# Designing a nanobody against a bacterial GIY-YIG domain-containing protein

This site on a bacterial GIY-YIG domain-containing protein posed a problem of mixed chemistry. Its largely helical surface placed tryptophans and other hydrophobic side chains among glutamates and arginines, so a binder had to cover greasy groups while accommodating both kinds of charge. All structures and binding effects described here were computed, not measured.

Target sequence: MLMAFYVYIMANRRNGTLYIGSTDDLARRVFEHQSQVRGFTAKYGCTMLVWFERHETRESALIRERRLKEWLRSWKLMLIEESNPDWRDLGSDFLG

Starting nanobody: QVQLVETGGGLVQPGGSLRLSCTASGFTGRLNTETWYRQAPGKQRELVAVIFVALGYTNYTDSVRGRFTISRDNTKNMVYLQMNSLKPEDTAVYYCNVQYVASWGQGTQVTVSS

The predicted pose of the binder on its target:
Amino acid sequence: MLMAFYVYIMANRRNGTLYIGSTDDLARRVFEHQSQVRGFTAKYGCTMLVWFERHETRESALIRERRLKEWLRSWKLMLIEESNPDWRDLGSDFLG
Amino acid sequence: QVQLVETGGGLVQPGGSLRLSCTASGFTGRLNTETWYRQAPGKQRELVAVIFVALGYTNYTDSVRGRFTISRDNTKNMVYLQMNSLKPEDTAVYYCNVQYVASWGQGTQVTVSS
Repeated sequence: MLMAFYVYIMANRRNGTLYIGSTDDLARRVFEHQSQVRGFTAKYGCTMLVWFERHETRESALIRERRLKEWLRSWKLMLIEESNPDWRDLGSDFLG
Repeated sequence: QVQLVETGGGLVQPGGSLRLSCTASGFTGRLNTETWYRQAPGKQRELVAVIFVALGYTNYTDSVRGRFTISRDNTKNMVYLQMNSLKPEDTAVYYCNVQYVASWGQGTQVTVSS
């Protein structure tokens, strides 16, 4: 069975509050973030998927997630803007 | 399966320069970012510099900005850290890492005499 794992970043706006996570079902996880009434993303309104990265194994996704959480904010912003300079909500392309 | 080897460290006087090299071998995936970290005795490992492989963008921690330069030779799959205007507080073991490799190399010792 081929499985895909994702590391992703949610945001509330351009240059806003960021949430970093990993999952084996990106579409479901993004929907949960947009639908939650509790938790970090509900508290700060982080409903836009602004970046993601596909991984072949759960281990590599978890390592990448841990490393990205330790990055300086300006490095995270550069990561997002390299592939998504307009801060588009990538969830609409992925989900829709 | 991925091996990280850091070289180029040494003993230098304040104000001196060193160029560190990192070789990543056994790598079969696509690289996105490569980073340098450092760890002084008794301290936590800290970020130093990052290079984004596709477009060549770079970033640095504030304490080294303007003094250190990260670069990459894509044909040799090597990453460099040019360190200028070295200070005693730069003394540490320096490590390179690629985006999803869990293990660390042995690192390379940089000692700046005070």

Residues are numbered sequentially along each chain, not by an antibody scheme. Each round modified the incumbent, the best design up to that point, and was compared with it.

## 1. Position 102

With isoleucine in place of Ala102 in CDR3, predicted binding was much stronger, and this design became the incumbent. Alanine had rested against the target's Ile63. Isoleucine lay against Glu59 and Ser60, and its backbone hydrogen-bonded to Arg67. Nearby, the binder's Gln99 gained contact with target Glu53, while its Tyr100 left Ser60. The larger, branched side chain probably seated the loop better along the helix.

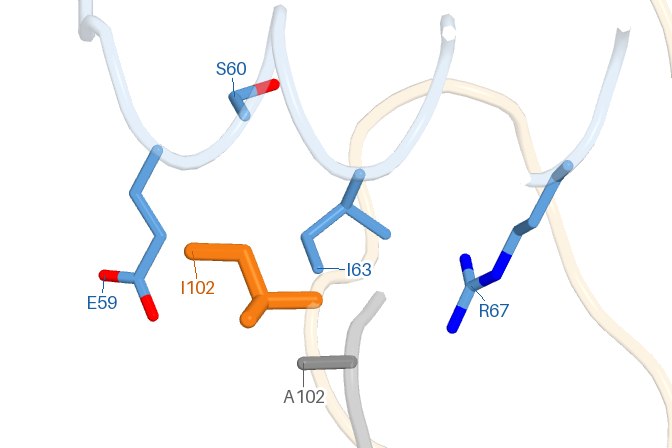
Isoleucine (orange) in place of Ala102 (gray), with target Glu59, Ser60, Ile63 and Arg67 in blue. Each close-up shows one of several predicted models, with close polar atoms joined by dashes; a bond that most other predictions lack is treated as absent in the text.

## 2. Position 97

Glutamine in place of Asn97 in CDR3 left predicted binding about the same and was not adopted. Both amides hydrogen-bonded to the target's Arg67 and lay against it, so the extra methylene apparently added little.

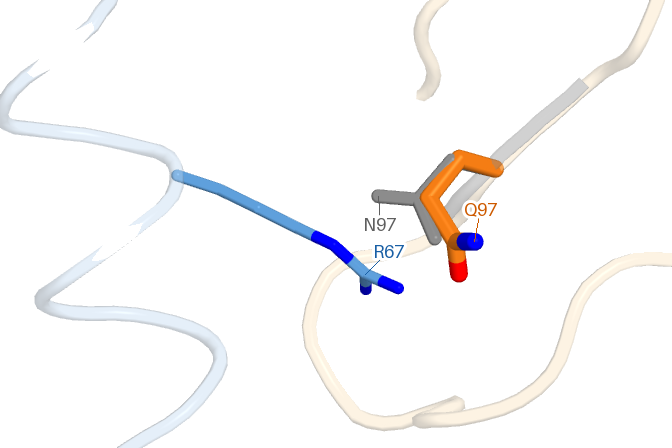
Glutamine in place of Asn97, beside target Arg67.

## 3. Position 52

Leucine in place of Phe52 in CDR2 made predicted binding much weaker. Phenylalanine had touched the target's Trp71, Met78, Leu79 and Glu82. Leucine kept the rest but lost Trp71, suggesting that the aromatic ring was needed to span this patch. CDR3 also lost the Gln99 contact with target Glu53 and the Ile102 backbone bond to target Arg67.

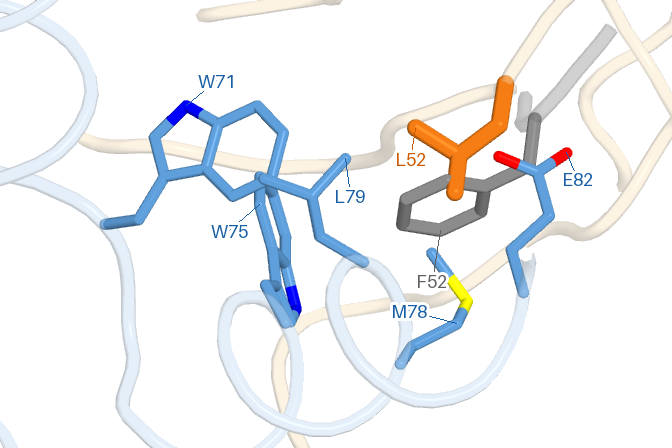
Leucine in place of Phe52, with target Trp71, Trp75, Met78, Leu79 and Glu82.

## 4. Position 102

Phenylalanine in place of Ile102 gave far weaker predicted binding. The ring rested on the target's Ile63, as alanine had, giving up Glu59, Ser60 and the backbone bond to Arg67. Shape therefore seemed to matter more here than hydrophobic bulk.

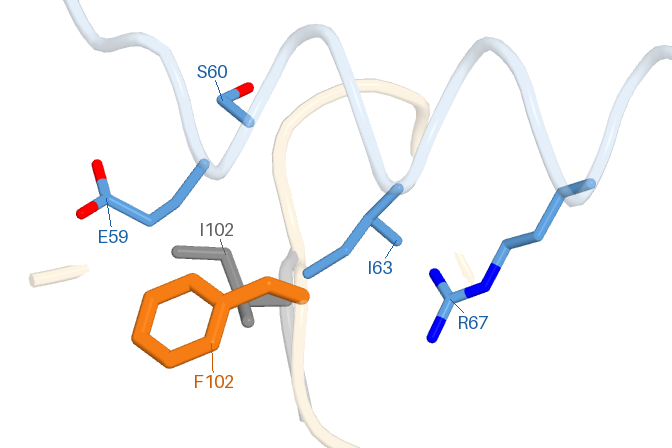
Phenylalanine in place of Ile102, with target Glu59, Ser60, Ile63 and Arg67.

## 5. Position 101

With tryptophan in place of Val101 in CDR3, predicted binding weakened sharply. The backbone bond to target Arg67 persisted, and the indole found no partner. The binder's Tyr100 gained contact with target Ser60, Ile63 and Arg64, but Gln99 lost its packing on target Glu53 and Ile102 its bond to Arg67. The bulky ring may have rearranged the loop unfavorably.

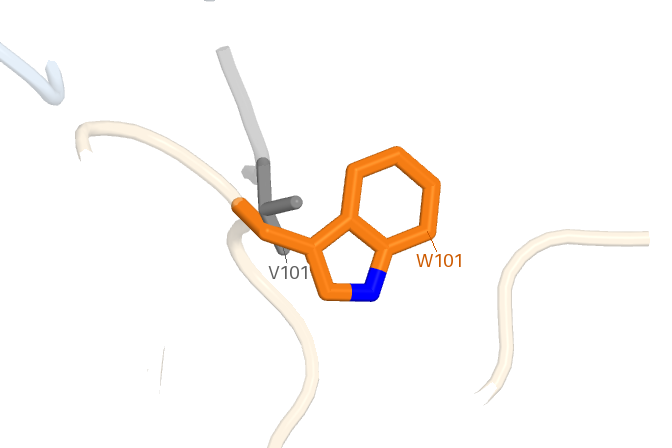
Tryptophan in place of Val101, with no target residue near enough to draw.

## 6. Position 100

Lysine in place of Tyr100 in CDR3 weakened predicted binding. Like tyrosine, it lay against the target's His55, and it added a hydrogen bond to the backbone of target Arg54. However, the binder's Gln99 no longer packed against target Glu53 and Arg64. A flexible chain may have supported the loop less well than the ring.

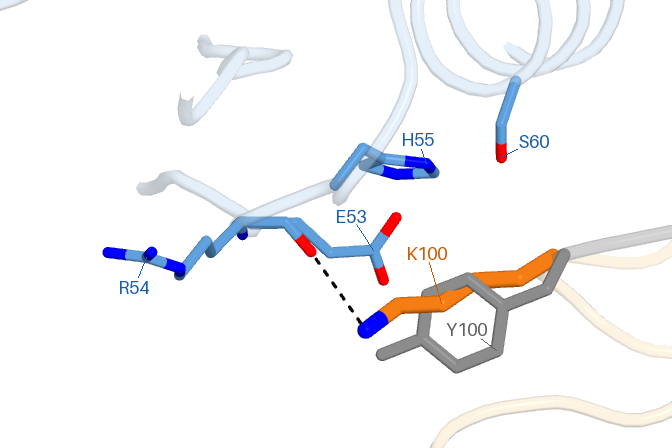
Lysine in place of Tyr100, with target Glu53, Arg54, His55 and Ser60.

## 7. Positions 33, 59 and 99

This round combined aspartate in place of Thr33 (CDR1), valine in place of Asn59 (CDR2) and asparagine in place of Gln99 (CDR3). Predicted binding was far weaker. In the incumbent, Thr33 had hydrogen-bonded to target Arg64 and touched Trp71, Asn59 had lain against Trp75 and Met78, and Gln99 had hydrogen-bonded to Glu53 and touched Arg64. The variant could not be placed reliably on the target, and no single mutation could be blamed.

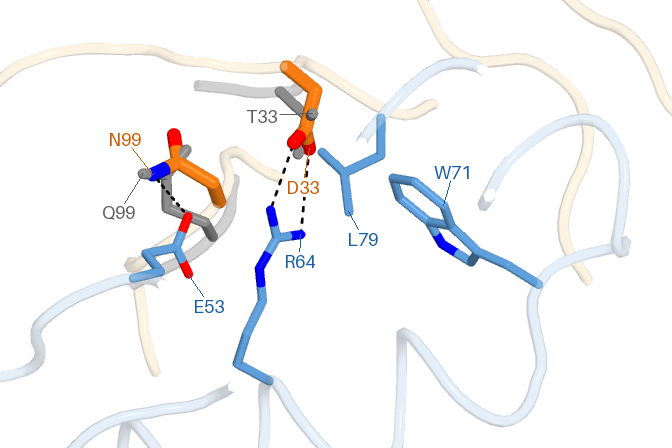
Asparagine in place of Gln99 and aspartate in place of Thr33, with target Glu53, Arg64, Trp71 and Leu79.

## 8. Position 100

Serine in place of Tyr100 led to much weaker predicted binding. The modelled complex was too uncertain for contacts to be read. Serine retained a hydroxyl but presumably could not replace the ring that had covered the target's His55.

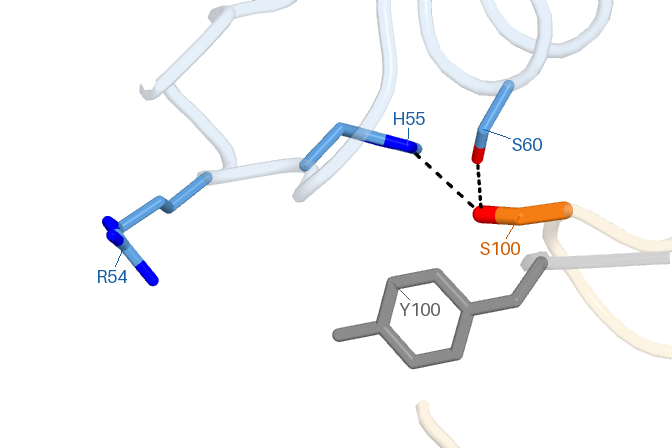
Serine in place of Tyr100, with target Arg54, His55 and Ser60.

## 9. Position 28

With asparagine in place of Thr28 in CDR1, predicted binding was essentially unchanged, and the incumbent stayed. Neither residue touched the target consistently, which probably explained the indifference.

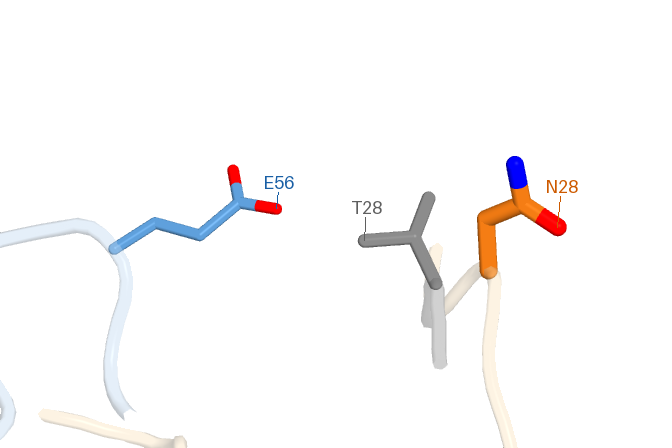
Asparagine in place of Thr28, near target Glu56.

## 10. Position 100

Histidine in place of Tyr100 left predicted binding far weaker. It kept the packing against target His55 and added a hydrogen bond to it, so the contacts did not explain the loss. Together with lysine and serine, it suggested a preference for tyrosine's larger ring.

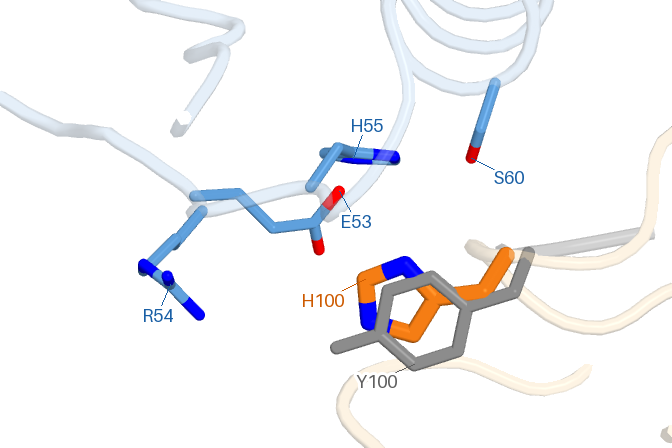
Histidine in place of Tyr100, with target Glu53, Arg54, His55 and Ser60.

## 11. Position 101

Serine in place of Val101 strengthened predicted binding and was carried forward. Both residues bonded to the target's Arg67 through the backbone, so the contacts offered no explanation. Given the tryptophan result, a small polar side chain may suit a position that found nothing to pack against.

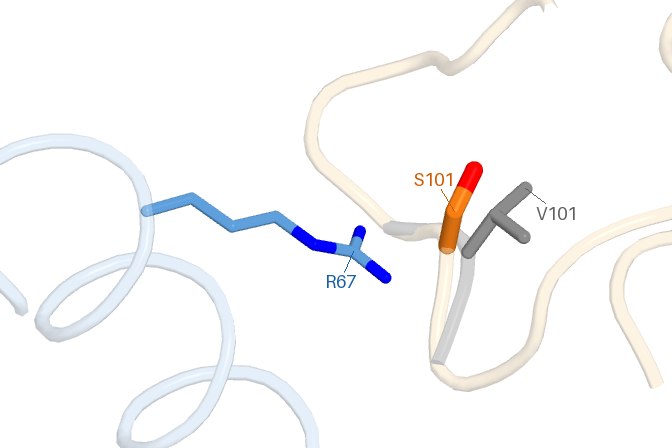
Serine in place of Val101, beside target Arg67.

## 12. Position 103

Alanine in place of Ser103 in CDR3 made no appreciable difference to predicted binding and was set aside. Serine had only grazed the target's Arg67, and alanine made no lasting contact, so there was probably little to lose.

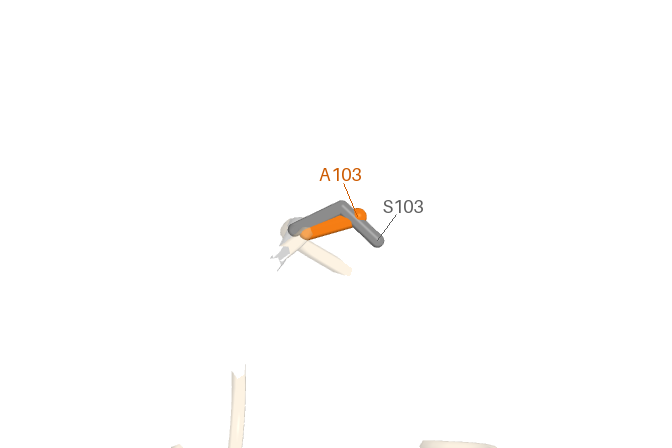
Alanine in place of Ser103, with no target residue within drawing range.

## 13. Position 52

With tryptophan in place of Phe52, predicted binding was weaker. Like leucine, it kept target Met78, Leu79 and Glu82 but lost Trp71. The binder's framework Tyr37 gained a hydrogen bond to Trp71, while its Ala54 and Leu55 lost their backbone bonds to target Glu82. Phenylalanine appeared to fit this patch better than either a smaller or a larger side chain.

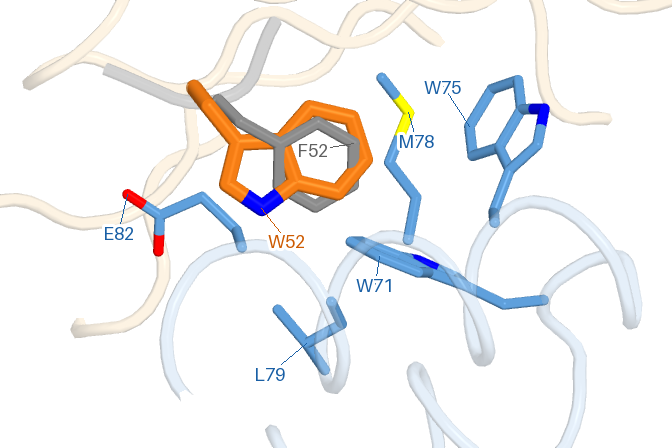
Tryptophan in place of Phe52, with target Trp71, Trp75, Met78, Leu79 and Glu82.

## 14. Position 58

Glutamine in place of Thr58 in CDR2 left predicted binding about level, and threonine was retained. Both merely brushed the target's Met78, consistent with a peripheral position.

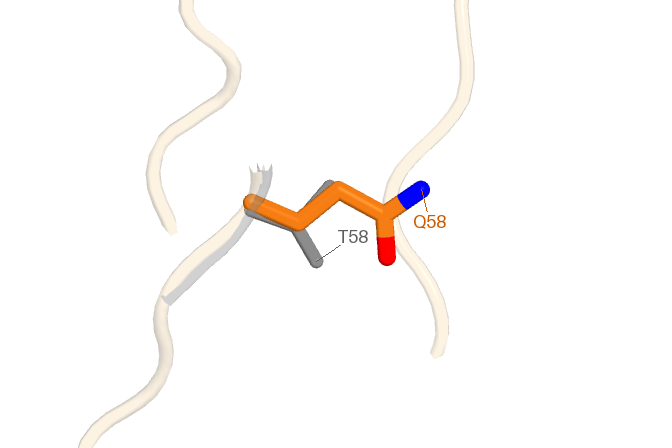
Glutamine in place of Thr58, with no target residue close enough to show.

## 15. Positions 31, 33 and 54

This design carried isoleucine in place of Leu31 and aspartate in place of Thr33 in CDR1, plus arginine in place of Ala54 in CDR2. Predicted binding was stronger, and it became the incumbent.

Position 31 made no steady contact before or after. Asp33 replaced threonine's hydrogen bond to target Arg64 with a salt bridge, although it sat near the like-charged Glu53. It lost contact with target Trp71, which the binder's Thr35 picked up, and the binder's Asn32 lost its bond to Glu53. The binder's Arg54 kept alanine's backbone bond to target Glu82, and also packed against that residue and bonded to its backbone.

Charge complementarity may have helped, but no mutation was tested alone. Asp33 had also appeared in round 7, so its own contribution remained uncertain.

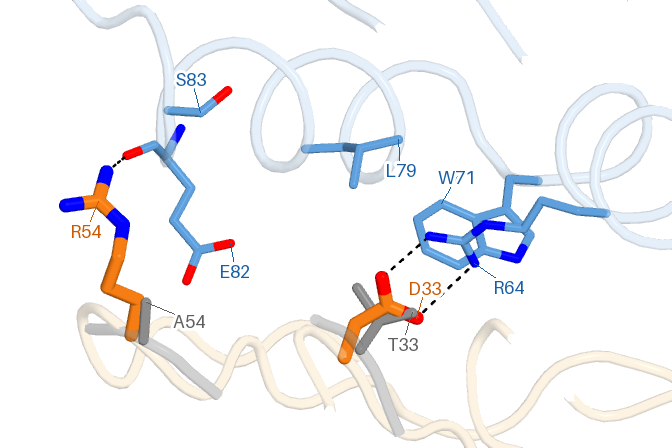
Aspartate in place of Thr33 and arginine in place of Ala54, with target Arg64, Trp71, Leu79, Glu82 and Ser83.

## 16. Positions 100, 101 and 102

CDR3 received leucine in place of Tyr100, tryptophan in place of Ser101 and tyrosine in place of Ile102. Predicted binding became much weaker. Leu100 only skimmed the target's His55 and its neighbors, while Trp101 kept the backbone bond to target Arg67. Tyr102 touched target Glu59, Ser60 and Ile63, as isoleucine did by this stage, and added a backbone bond to Arg67. The loss echoed earlier results at these positions but could not be assigned to one mutation.

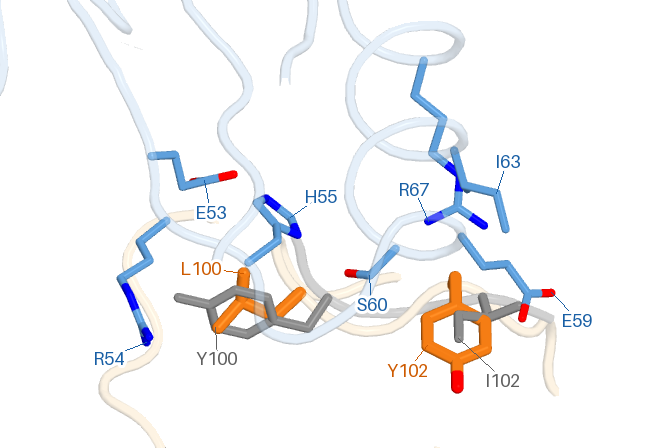
Tyrosine in place of Ile102 and leucine in place of Tyr100, with target Glu53, His55, Glu59, Ser60, Ile63 and Arg67.

## The resulting design

The best design came from round 15 and carried Ile31, Asp33, Arg54, Ser101 and Ile102. Its interface was modelled with confidence, and its predicted binding was far stronger than the starting nanobody's.

Final nanobody: QVQLVETGGGLVQPGGSLRLSCTASGFTGRINDETWYRQAPGKQRELVAVIFVRLGYTNYTDSVRGRFTISRDNTKNMVYLQMNSLKPEDTAVYYCNVQYSISWGQGTQVTVSS

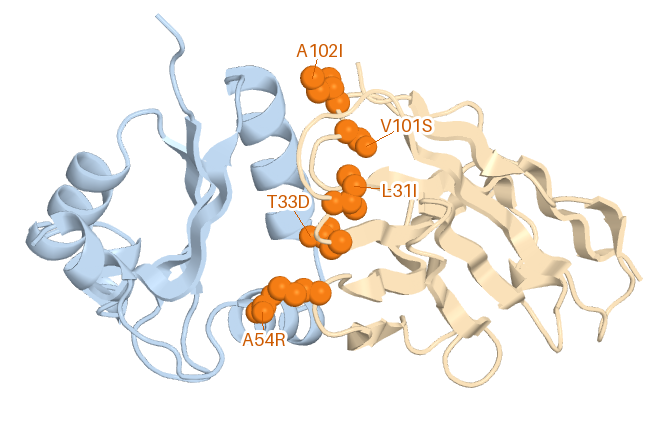
The final complex, with the target pale blue, the binder pale orange and the mutated side chains as orange spheres.

## What this target wants from a binder

On the target's hydrophobic patch of Trp71, Trp75, Met78 and Leu79, the predictions favored phenylalanine at binder position 52, alongside the untested Leu47, Val50 and Tyr57. In CDR3 they favored tyrosine at 100 against target His55, a small polar residue at 101, and branched isoleucine at 102 against target Glu59, Ser60 and Ile63. Target Arg67 was held by the binder's Asn97, Trp104 and Ser101 backbone. Binder Asp33 facing target Arg64, and binder Arg54 facing target Glu82, were favored only as a package with Ile31.

The predictions argued against resizing Phe52, replacing Tyr100 even for an extra hydrogen bond, and putting tryptophan at 101 or phenylalanine at 102. The mutations tried at 28, 58, 97 and 103 made little predicted difference.